Interviewer: The target is an Rrf2 family transcriptional regulator from Actinomycetota.

Target sequence: MRLEIMRRSDIALRAVRLLHREAATLRAAEIAARLESTAQFIPQVLTPLVKAGWIASEPGPRGGYRLTIEPSRRSILELVELIEGPTDNGVCVLRAGPCASDARCSLHDAWSAGRDALLRRLADEPVSPVPKKRSRKMTASSVKERNR

Starting binder sequence: GDDFIDKKIDKVVKEFSKEFSNDFAKEFLKDFLKNIAKAAIEDGLDPEEVLDQVAKNFAKDFKLLALIPN

Here is the predicted structure of the unmutated complex.
Amino acid sequence: MRLEIMRRSDIALRAVRLLHREAATLRAAEIAARLESTAQFIPQVLTPLVKAGWIASEPGPRGGYRLTIEPSRRSILELVELIEGPTDNGVCVLRAGPCASDARCSLHDAWSAGRDALLRRLADEPVSPVPKKRSRKMTASSVKERNR
Amino acid sequence: GDDFIDKKIDKVVKEFSKEFSNDFAKEFLKDFLKNIAKAAIEDGLDPEEVLDQVAKNFAKDFKLLALIPN
């Protein structure tokens, strides 16, 4: 399967981040409006995430989609693979088919190295990082009023 | 250097940078296209034609860079 950024992966990532930020159940139409998509496309995009247990789909007038995992513990690569399927790793850049061992080319090696580096970076990137809420409140040495 | 190839690479990076703005993505794409052009030369191919084919045939793959946050 070829690694492509489709509108599906972009919308899926933004949907997960929206649900995380709102910490709420949102209807498809509301998600669509926020992401400048359509209420028809949102369910199609989210189906693989529902099947994987990342999002719950709830029926009824208070229903919709809600996040059921911690997105800071999932990588962007995992999300892309759920939406697009496993990454493709056999296509030679200048040829329509895979590069067999008898038809090696330096471009396949350069392309594979670049794709591997990109995939590694995506595997290291959380879907939604944990917000940092640090203030310099209790810096330990606030000193003169410490209990010493 | 080969100013013409560098100009081609910069043009490709500029087109894809309309879809992402983070510095990692820009630098990654520059380095990747330079390595592609070098590999084309090693294979005895015209690096400008190879860069054009890469830009046309795999443009969607480069959009993955837009998923990396700023």
């Amino acid at each position: 399967m070829r690694l492509e950024i489709m509108r599906r992966s972009d919308i899926a990532l933004r949907a997960v981040r929206l649900l995380h930020r709102e910490a709420a159940t949102l209807r498809a139409a509301e998600i669509a409006a926020r992401l400048e998509s359509t209420a028809q496309f949102i369910p199609q995009v989210l189906t693989p995430l529902v099947k994987a247990g990342w999002i719950a789909s709830e029926p009824g007038p208070r229903g919709g989609y809600r996040l059921t995992i911690e997105p800071s513990r999932r990588s962007i690569l995992e999300l892309v693979e759920l939406i697009e399927g496993p990454t493709d790793n056999g296509v030679c850049v200048l040829r329509a088919g895979p590069c067999a061992s008898d038809a090696r080319c330096s471009l396949h090696d350069a392309w594979s190295a670049g794709r591997d580096a990109l995939l590694r970076r995506l595997a290291d990137e959380p879907v939604s990082p944990v917000p940092k809420k640090r203030s310099r409140k209790m810096t330990a040495s606030s000193v003169k009023e410490r209990n010493r | 250097g080969d100013d013409f190839i560098d100009k081609k690479i910069d043009k490709v990076v500029k087109e894809f940078s309309k879809e992402f703005s983070n510095d990692f993505a820009k630098e990654f794409l520059k380095d990747f296209l330079k390595n592609i052009a070098k590999a084309a030369i090693e294979d005895g191919l015209d690096p400008e034609e190879v860069l054009d084919q890469v830009a046309k045939n795999f443009a969607k793959d480069f959009k993955l860079l837009a998923l990396i946050p700023n």

Designer: The structures are modeled, so every effect on binding is a prediction too.

Interviewer: What do the binder substitutions F24L, F32Y, F58N and L67F do?

Designer: F24 rests on target R121, F32 and F58 on W111, and L67 on D10, L13 and I76. The set is predicted to be damaging. F67 adds target M6 and S9, but L24 loses R121 and N58 loses V93, which may outweigh the gain.

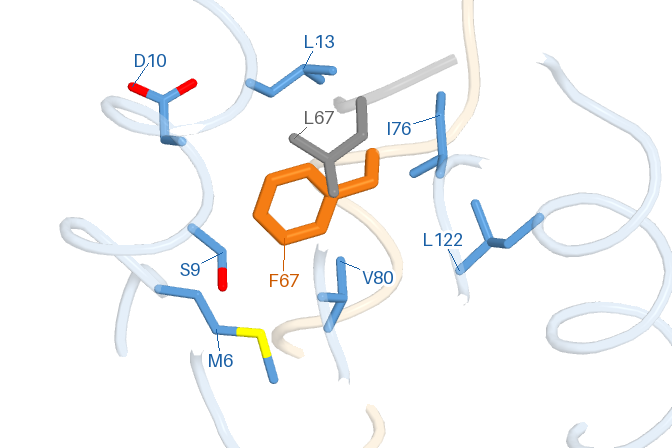
L67F near target M6, L13 and I76, with the old side chain gray, the new one orange and target residues blue. These views use one predicted model apiece and draw its polar contacts as dashes; the discussion ignores those that don't recur across predictions.

Interviewer: And A40L, V50A, F58Y and K63I?

Designer: A40 grazes target L107, V50 meets L94 and L107, F58 meets V93 and W111, and K63 lies against I5. This trial is computed to be very unfavorable. No reliable placement emerges, so contacts cannot explain it.

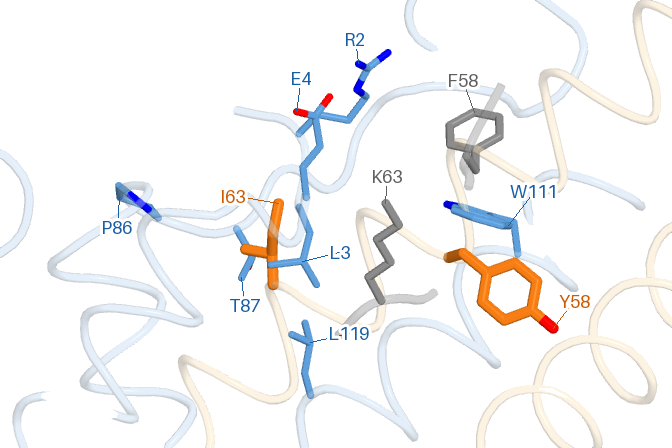
F58Y and K63I overlaid on the working design's pose, near target L3 and W111.

Interviewer: What about L64Q, L65H, L67A and I68A?

Designer: These residues, around the end of the binder's third helix, cover target L13, I76, V80, L118 and L122. The change is predicted to destabilize the complex greatly. The pose becomes uncertain, plausibly because polar or small side chains cannot cover that greasy surface.

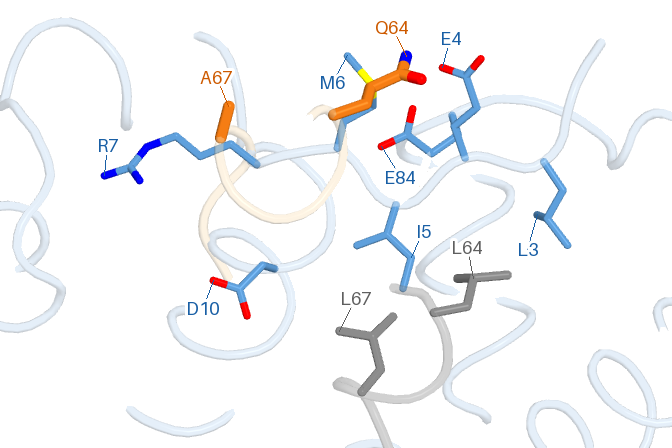
L67A and L64Q overlaid on the working design's pose, near target M6 and D10.

Interviewer: How do E42Q, F58Y, D61E and K63I fare?

Designer: E42 skims target S106, F58 and D61 touch W111, and K63 touches I5. They are predicted to be tolerated, without gain, so the starting sequence remains the working design. Y58 keeps its contacts, E61 forms a salt bridge with target R115, and I63 shifts to R2 and M6. That casts suspicion on A40L or V50A in the second trial.

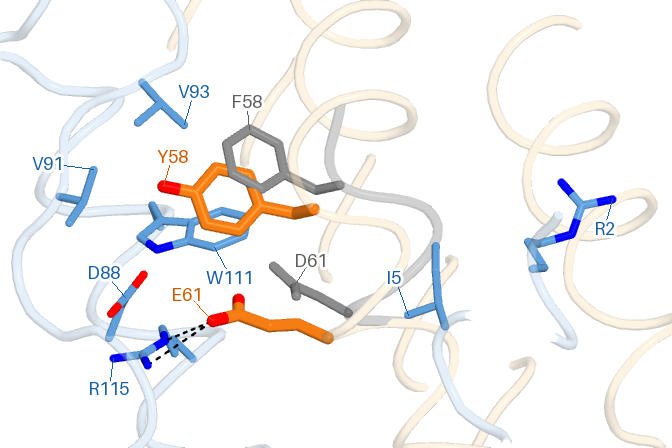
F58Y and D61E near target V93, W111 and R115.

Interviewer: Take E42D, D61G, L64Q and L67P.

Designer: E42 borders target S106, D61 meets W111, and the leucines cover the patch around L13 and L118. The computed result is strongly unfavorable, with no dependable pose. Glycine and proline may disrupt the third helix while glutamine removes hydrophobic cover.

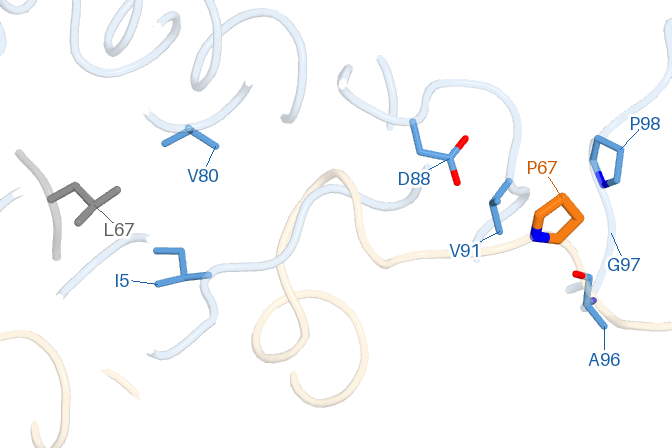
L67P overlaid on the working design's pose, near target I5 and V80.

Interviewer: What happens with F24E, E42R, F58L and L65E?

Designer: Their respective target neighbors are R121, S106, W111 and L118. Together they are predicted to be severely damaging. The binder has no clear placement, though I suspect glutamate suits the spot beside target L118 poorly.

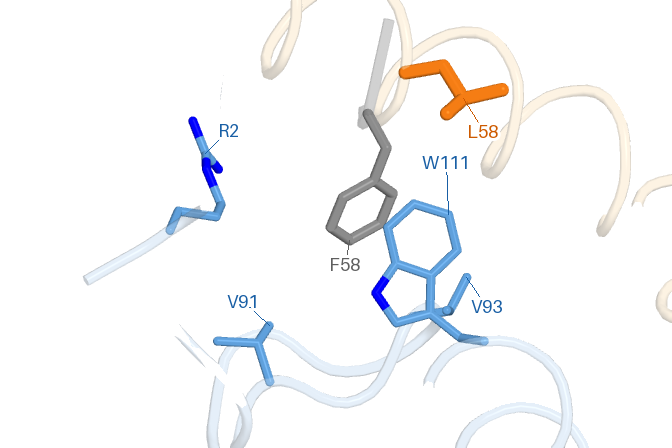
F58L overlaid on the working design's pose, near target V93 and W111.

Interviewer: And F24Y, D43P, V54P and K63N?

Designer: F24 touches target R121, D43 hydrogen-bonds to S106 and L107, V54 brushes V93 and W111, and K63 meets I5. The prediction is neutral, and nothing is kept. Y24 retains R121 and N63 moves to target M6. P43 loses the hydrogen bonds, suggesting they are dispensable here.

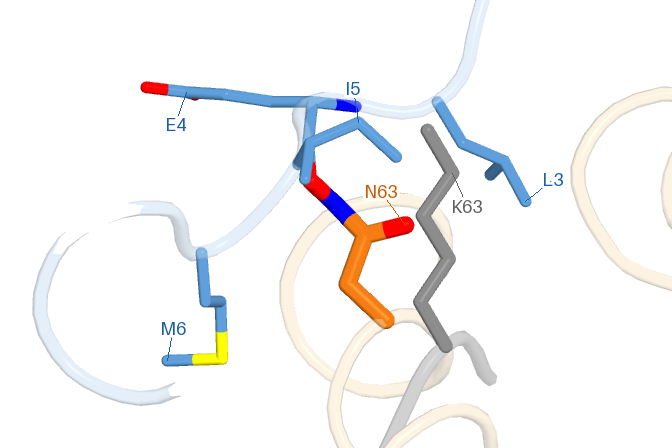
K63N near target I5 and M6.

Interviewer: What of F32V, A40W, D61Y and F62W?

Designer: F32 lies over target W111 and G114, A40 grazes L107, D61 contacts W111, and F62 grazes it. These are predicted to destabilize the complex sharply. Y61 bonds to the backbone of target T87, but V32 and W62 lose W111, and binder D43 loses its backbone bonds. Valine may be too short, and W40 may displace the second helix.

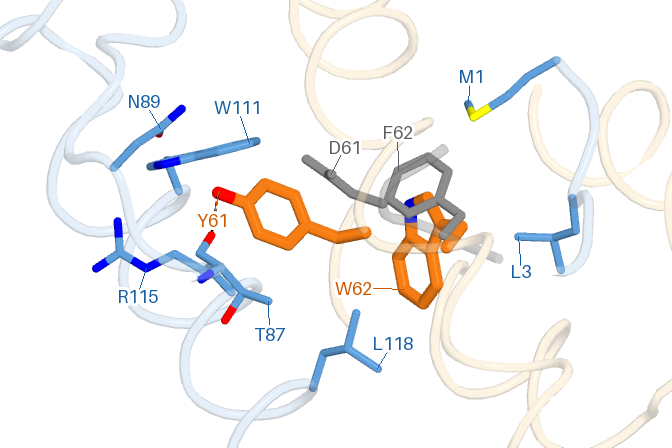
D61Y and F62W near target T87, W111 and R115.

Interviewer: How about N35Q, E42R, K63S and L67I?

Designer: N35 and E42 skim target A110 and S106, K63 meets I5, and L67 meets D10, L13 and I76. The trial is computed to be unfavorable. S63 bonds to the backbone of target E4, but I67 trades D10 and L13 for S9, so its branched shape may fit less well.

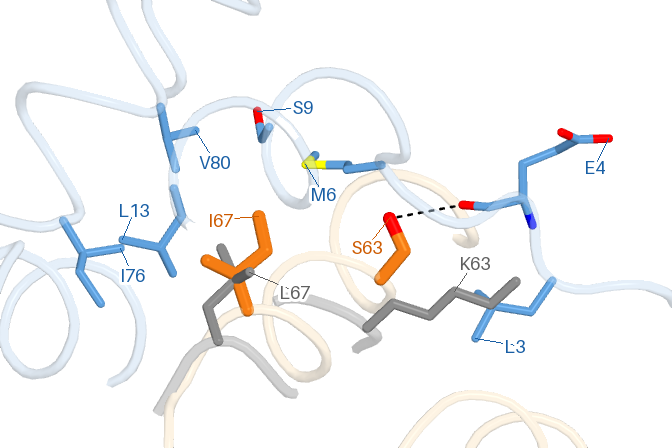
L67I and K63S near target E4, S9 and I76.

Interviewer: And F32W, N57K, F58H and L67F?

Designer: F32 and F58 flank target W111, N57 has no lasting partner, and L67 sits by L13 and I76. This combination is predicted to be advantageous and becomes the working design. W32 bonds to the backbone of target W111 and extends to R115 and L118. H58 and K57 bond to the backbones of V93 and R95, and F67 adds M6, S9 and V80. Rings that both cover surface and donate hydrogen bonds probably help. L67F also appeared in the first trial, so it does not guarantee a gain.

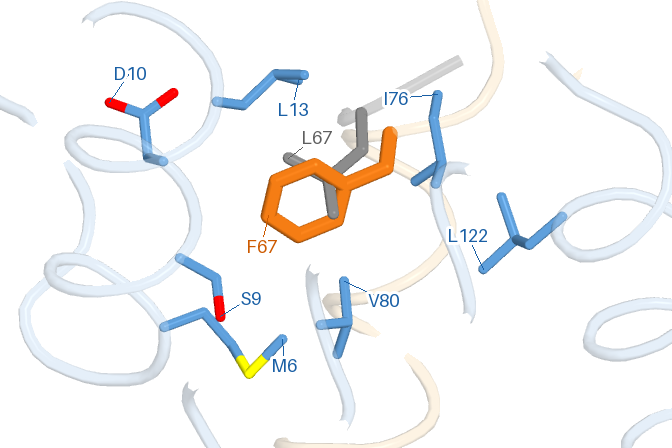
L67F near target M6, S9, L13 and V80.

Interviewer: From there, what do N35E, K60E, L64S and I68L do?

Designer: N35 brushes target A110, K60 pairs with E84, L64 covers M6, V80, L118 and L122, and I68 meets L118 and R121. They are predicted to be damaging. L68 gains L122, but S64 only skims its patch and E60 loses the salt bridge. Lost cover and charge repulsion could both contribute.

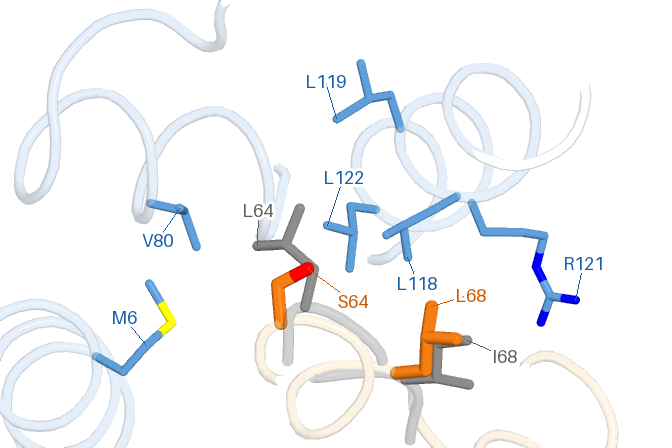
L64S and I68L near target L118, R121 and L122.

Interviewer: What about D43G, L64I, L65R and F67L?

Designer: D43 bonds to the backbone of target S106 and L107, while the others span the patch from M6 to L118. A large destabilization is predicted, leaving no trustworthy pose. Disturbing several hydrophobic anchors at once is a plausible cause.

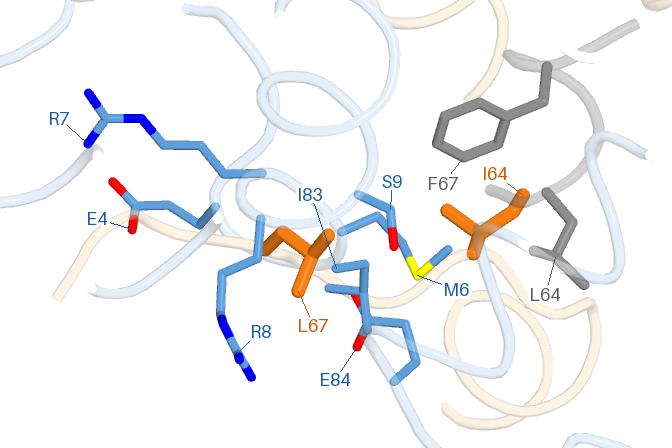
F67L and L64I overlaid on the working design's pose, near target M6 and S9.

Interviewer: And F28D, E42T, L45Y and D61Y?

Designer: F28 covers target A117 and L118, E42 bonds to S106, L45 grazes L94 and L107, and D61 pairs with R115. The set is predicted to be tolerated, but is not adopted. D28 loses contact, while Y45 settles against L94 and L107 and Y61 bonds to the backbone of target T87. Gains and losses may cancel.

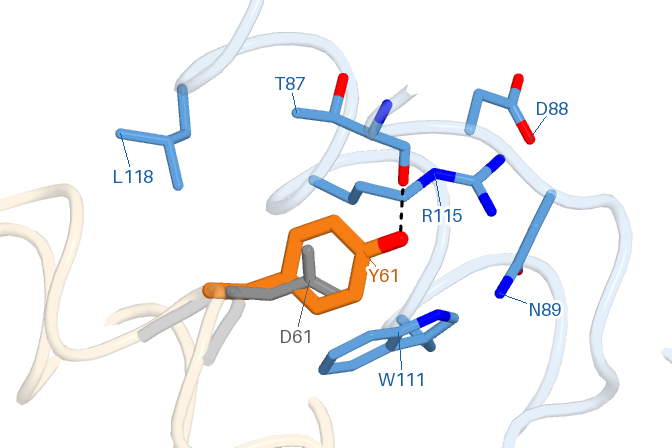
D61Y near target T87, W111 and R115.

Interviewer: Consider K18L, F28M, A39L and K60E.

Designer: K18 has no regular partner, F28 meets target A117 and L118, A39 meets S106 and L107, and K60 pairs with E84. The outcome is computed to be highly unfavorable. L18 reaches target R2 and L39 shifts to A110, but M28 only skims L118, and binder W32 and D43 lose hydrogen bonds. The E84 bridge disappears again, making K60E a suspect.

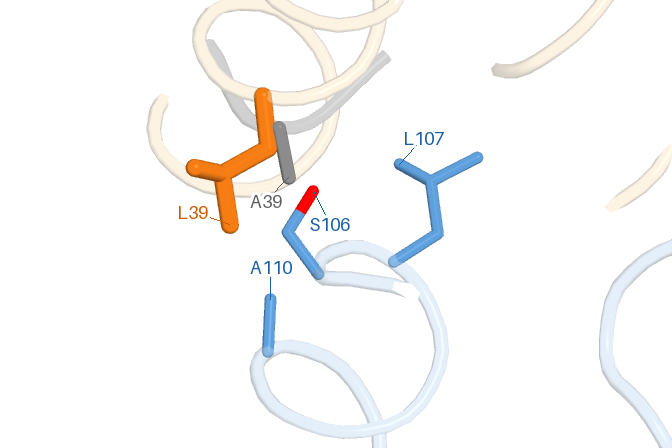
A39L near target S106, L107 and A110.

Interviewer: What follows from K57Y, H58W, K63M and I68K?

Designer: K57 and H58 hold the target's V93 to R95 loop, K63 meets L3 and I5, and I68 meets L118 and R121. The predicted damage is large, and the pose is unresolved. Bigger rings might crowd the loop, and lysine might be repelled by R121.

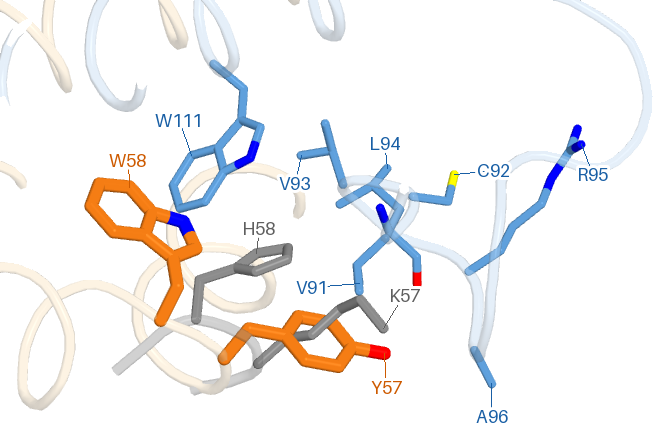
K57Y and H58W overlaid on the working design's pose, near target V93, R95 and W111.

Interviewer: And W32F, E42K, H58F and F67L?

Designer: W32, E42 and H58 bond to target W111, S106 and V93, and F67 spreads from M6 to V80. This is predicted to destabilize the complex. Those bonds vanish, and L67 covers less. That supports the trio of W32, H58 and F67, although E42K clouds the comparison.

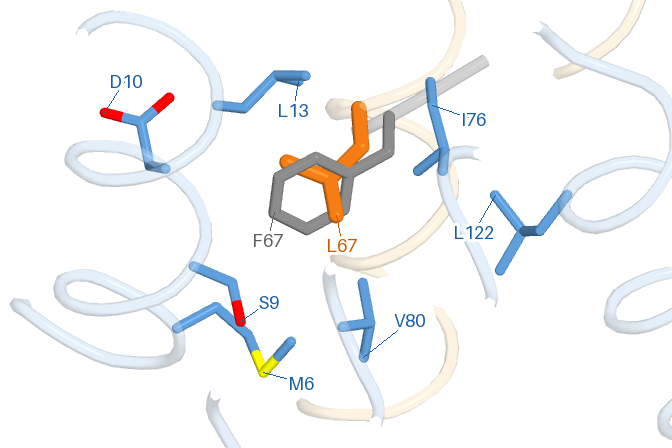
F67L near target D10, L13 and I76.

Interviewer: How do F16L, E19D, A59L and D61T fare?

Designer: F16 has no stable target contact, E19 touches target L3, A59 grazes I5, and D61 meets W111 and pairs with R115. They are computed to be favorable, and all enter the working design. L16 stays off the interface, D19 keeps L3, L59 rests against I5, and T61 keeps W111 without the salt bridge. Binder W32 gains a bond to the backbone of target A110. A snugger fit may explain it, but no substitution is isolated.

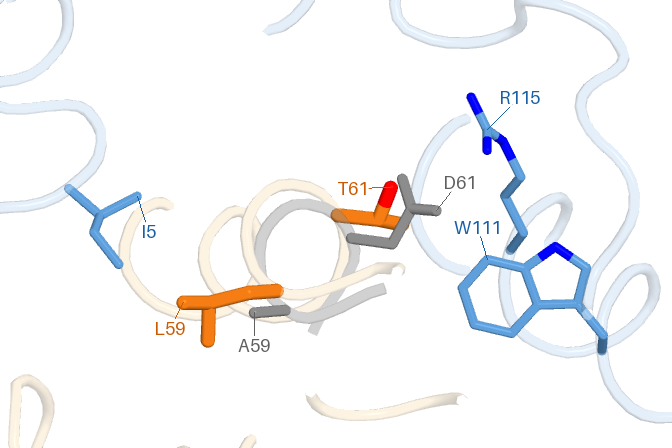
D61T and A59L near target I5, W111 and R115.

Interviewer: What about D3K, V50T, Q53E and K63R?

Designer: D3 is off the interface, V50 touches target L107, Q53 skims L94, and K63 meets I5. Little change is predicted, so the working design stands. T50, shaped like valine, keeps L107, and R63 moves to target M6. These positions appear forgiving.

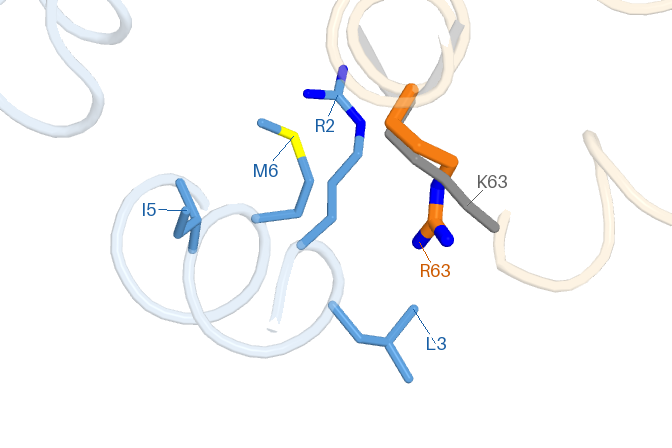
K63R near target I5 and M6.

Interviewer: And F24Y, E27I, A39W and V50I?

Designer: F24 and E27 lack lasting target contacts, A39 meets target S106 and L107, and V50 meets L107. These are predicted to be tolerated, with no gain to carry forward. W39 shifts to target A110 and I50 adds L94, perhaps offsetting hydrogen bonds lost by binder E42 and D43.

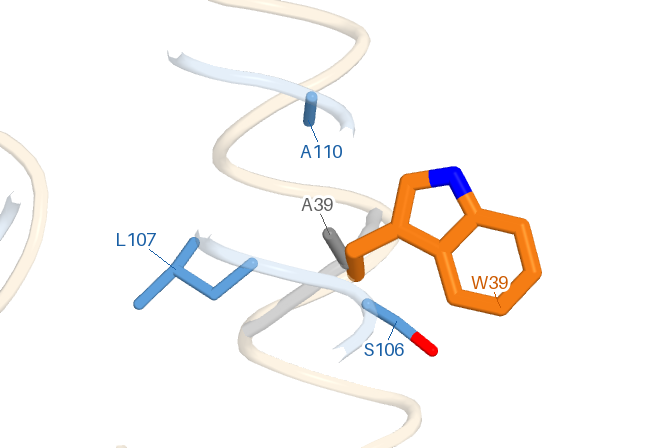
A39W near target S106, L107 and A110.

Interviewer: Which design comes out best overall?

Designer: The one carrying F16L, E19D, F32W, N57K, F58H, A59L, D61T and L67F. It is predicted to be far more favorable than the start, with a confidently modeled interface.

Final binder sequence: GDDFIDKKIDKVVKELSKDFSNDFAKEFLKDWLKNIAKAAIEDGLDPEEVLDQVAKKHLKTFKLLAFIPN

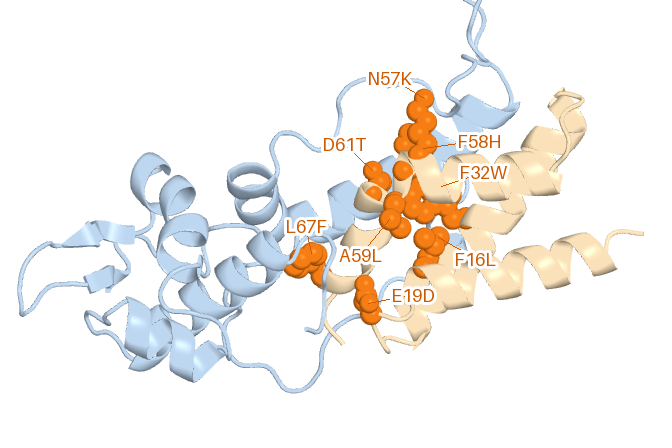
The final complex, with the target pale blue, the binder pale orange and side chains that differ from the start as orange spheres.

Interviewer: What does this target want from a binder?

Designer: The predictions favor hydrophobic cover supported by hydrogen bonds to the target's backbone. On the binder, that means tryptophan at 32 against target W111, histidine at 58 and lysine at 57 along the V93 loop, and phenylalanine at 67 over M6, L13 and I76. They also favor L64, L65 and I68 around target L118, leucine at 59 against I5, and a positive charge at 60 facing E84. Binder positions 42, 61 and 63 accept varied side chains.

Since substitutions came in groups, the cautions are inferences. The predictions argue against small or polar residues at binder 64, 65, 67 and 68, a short side chain at 32, extra bulk at 40, and a negative charge at 60.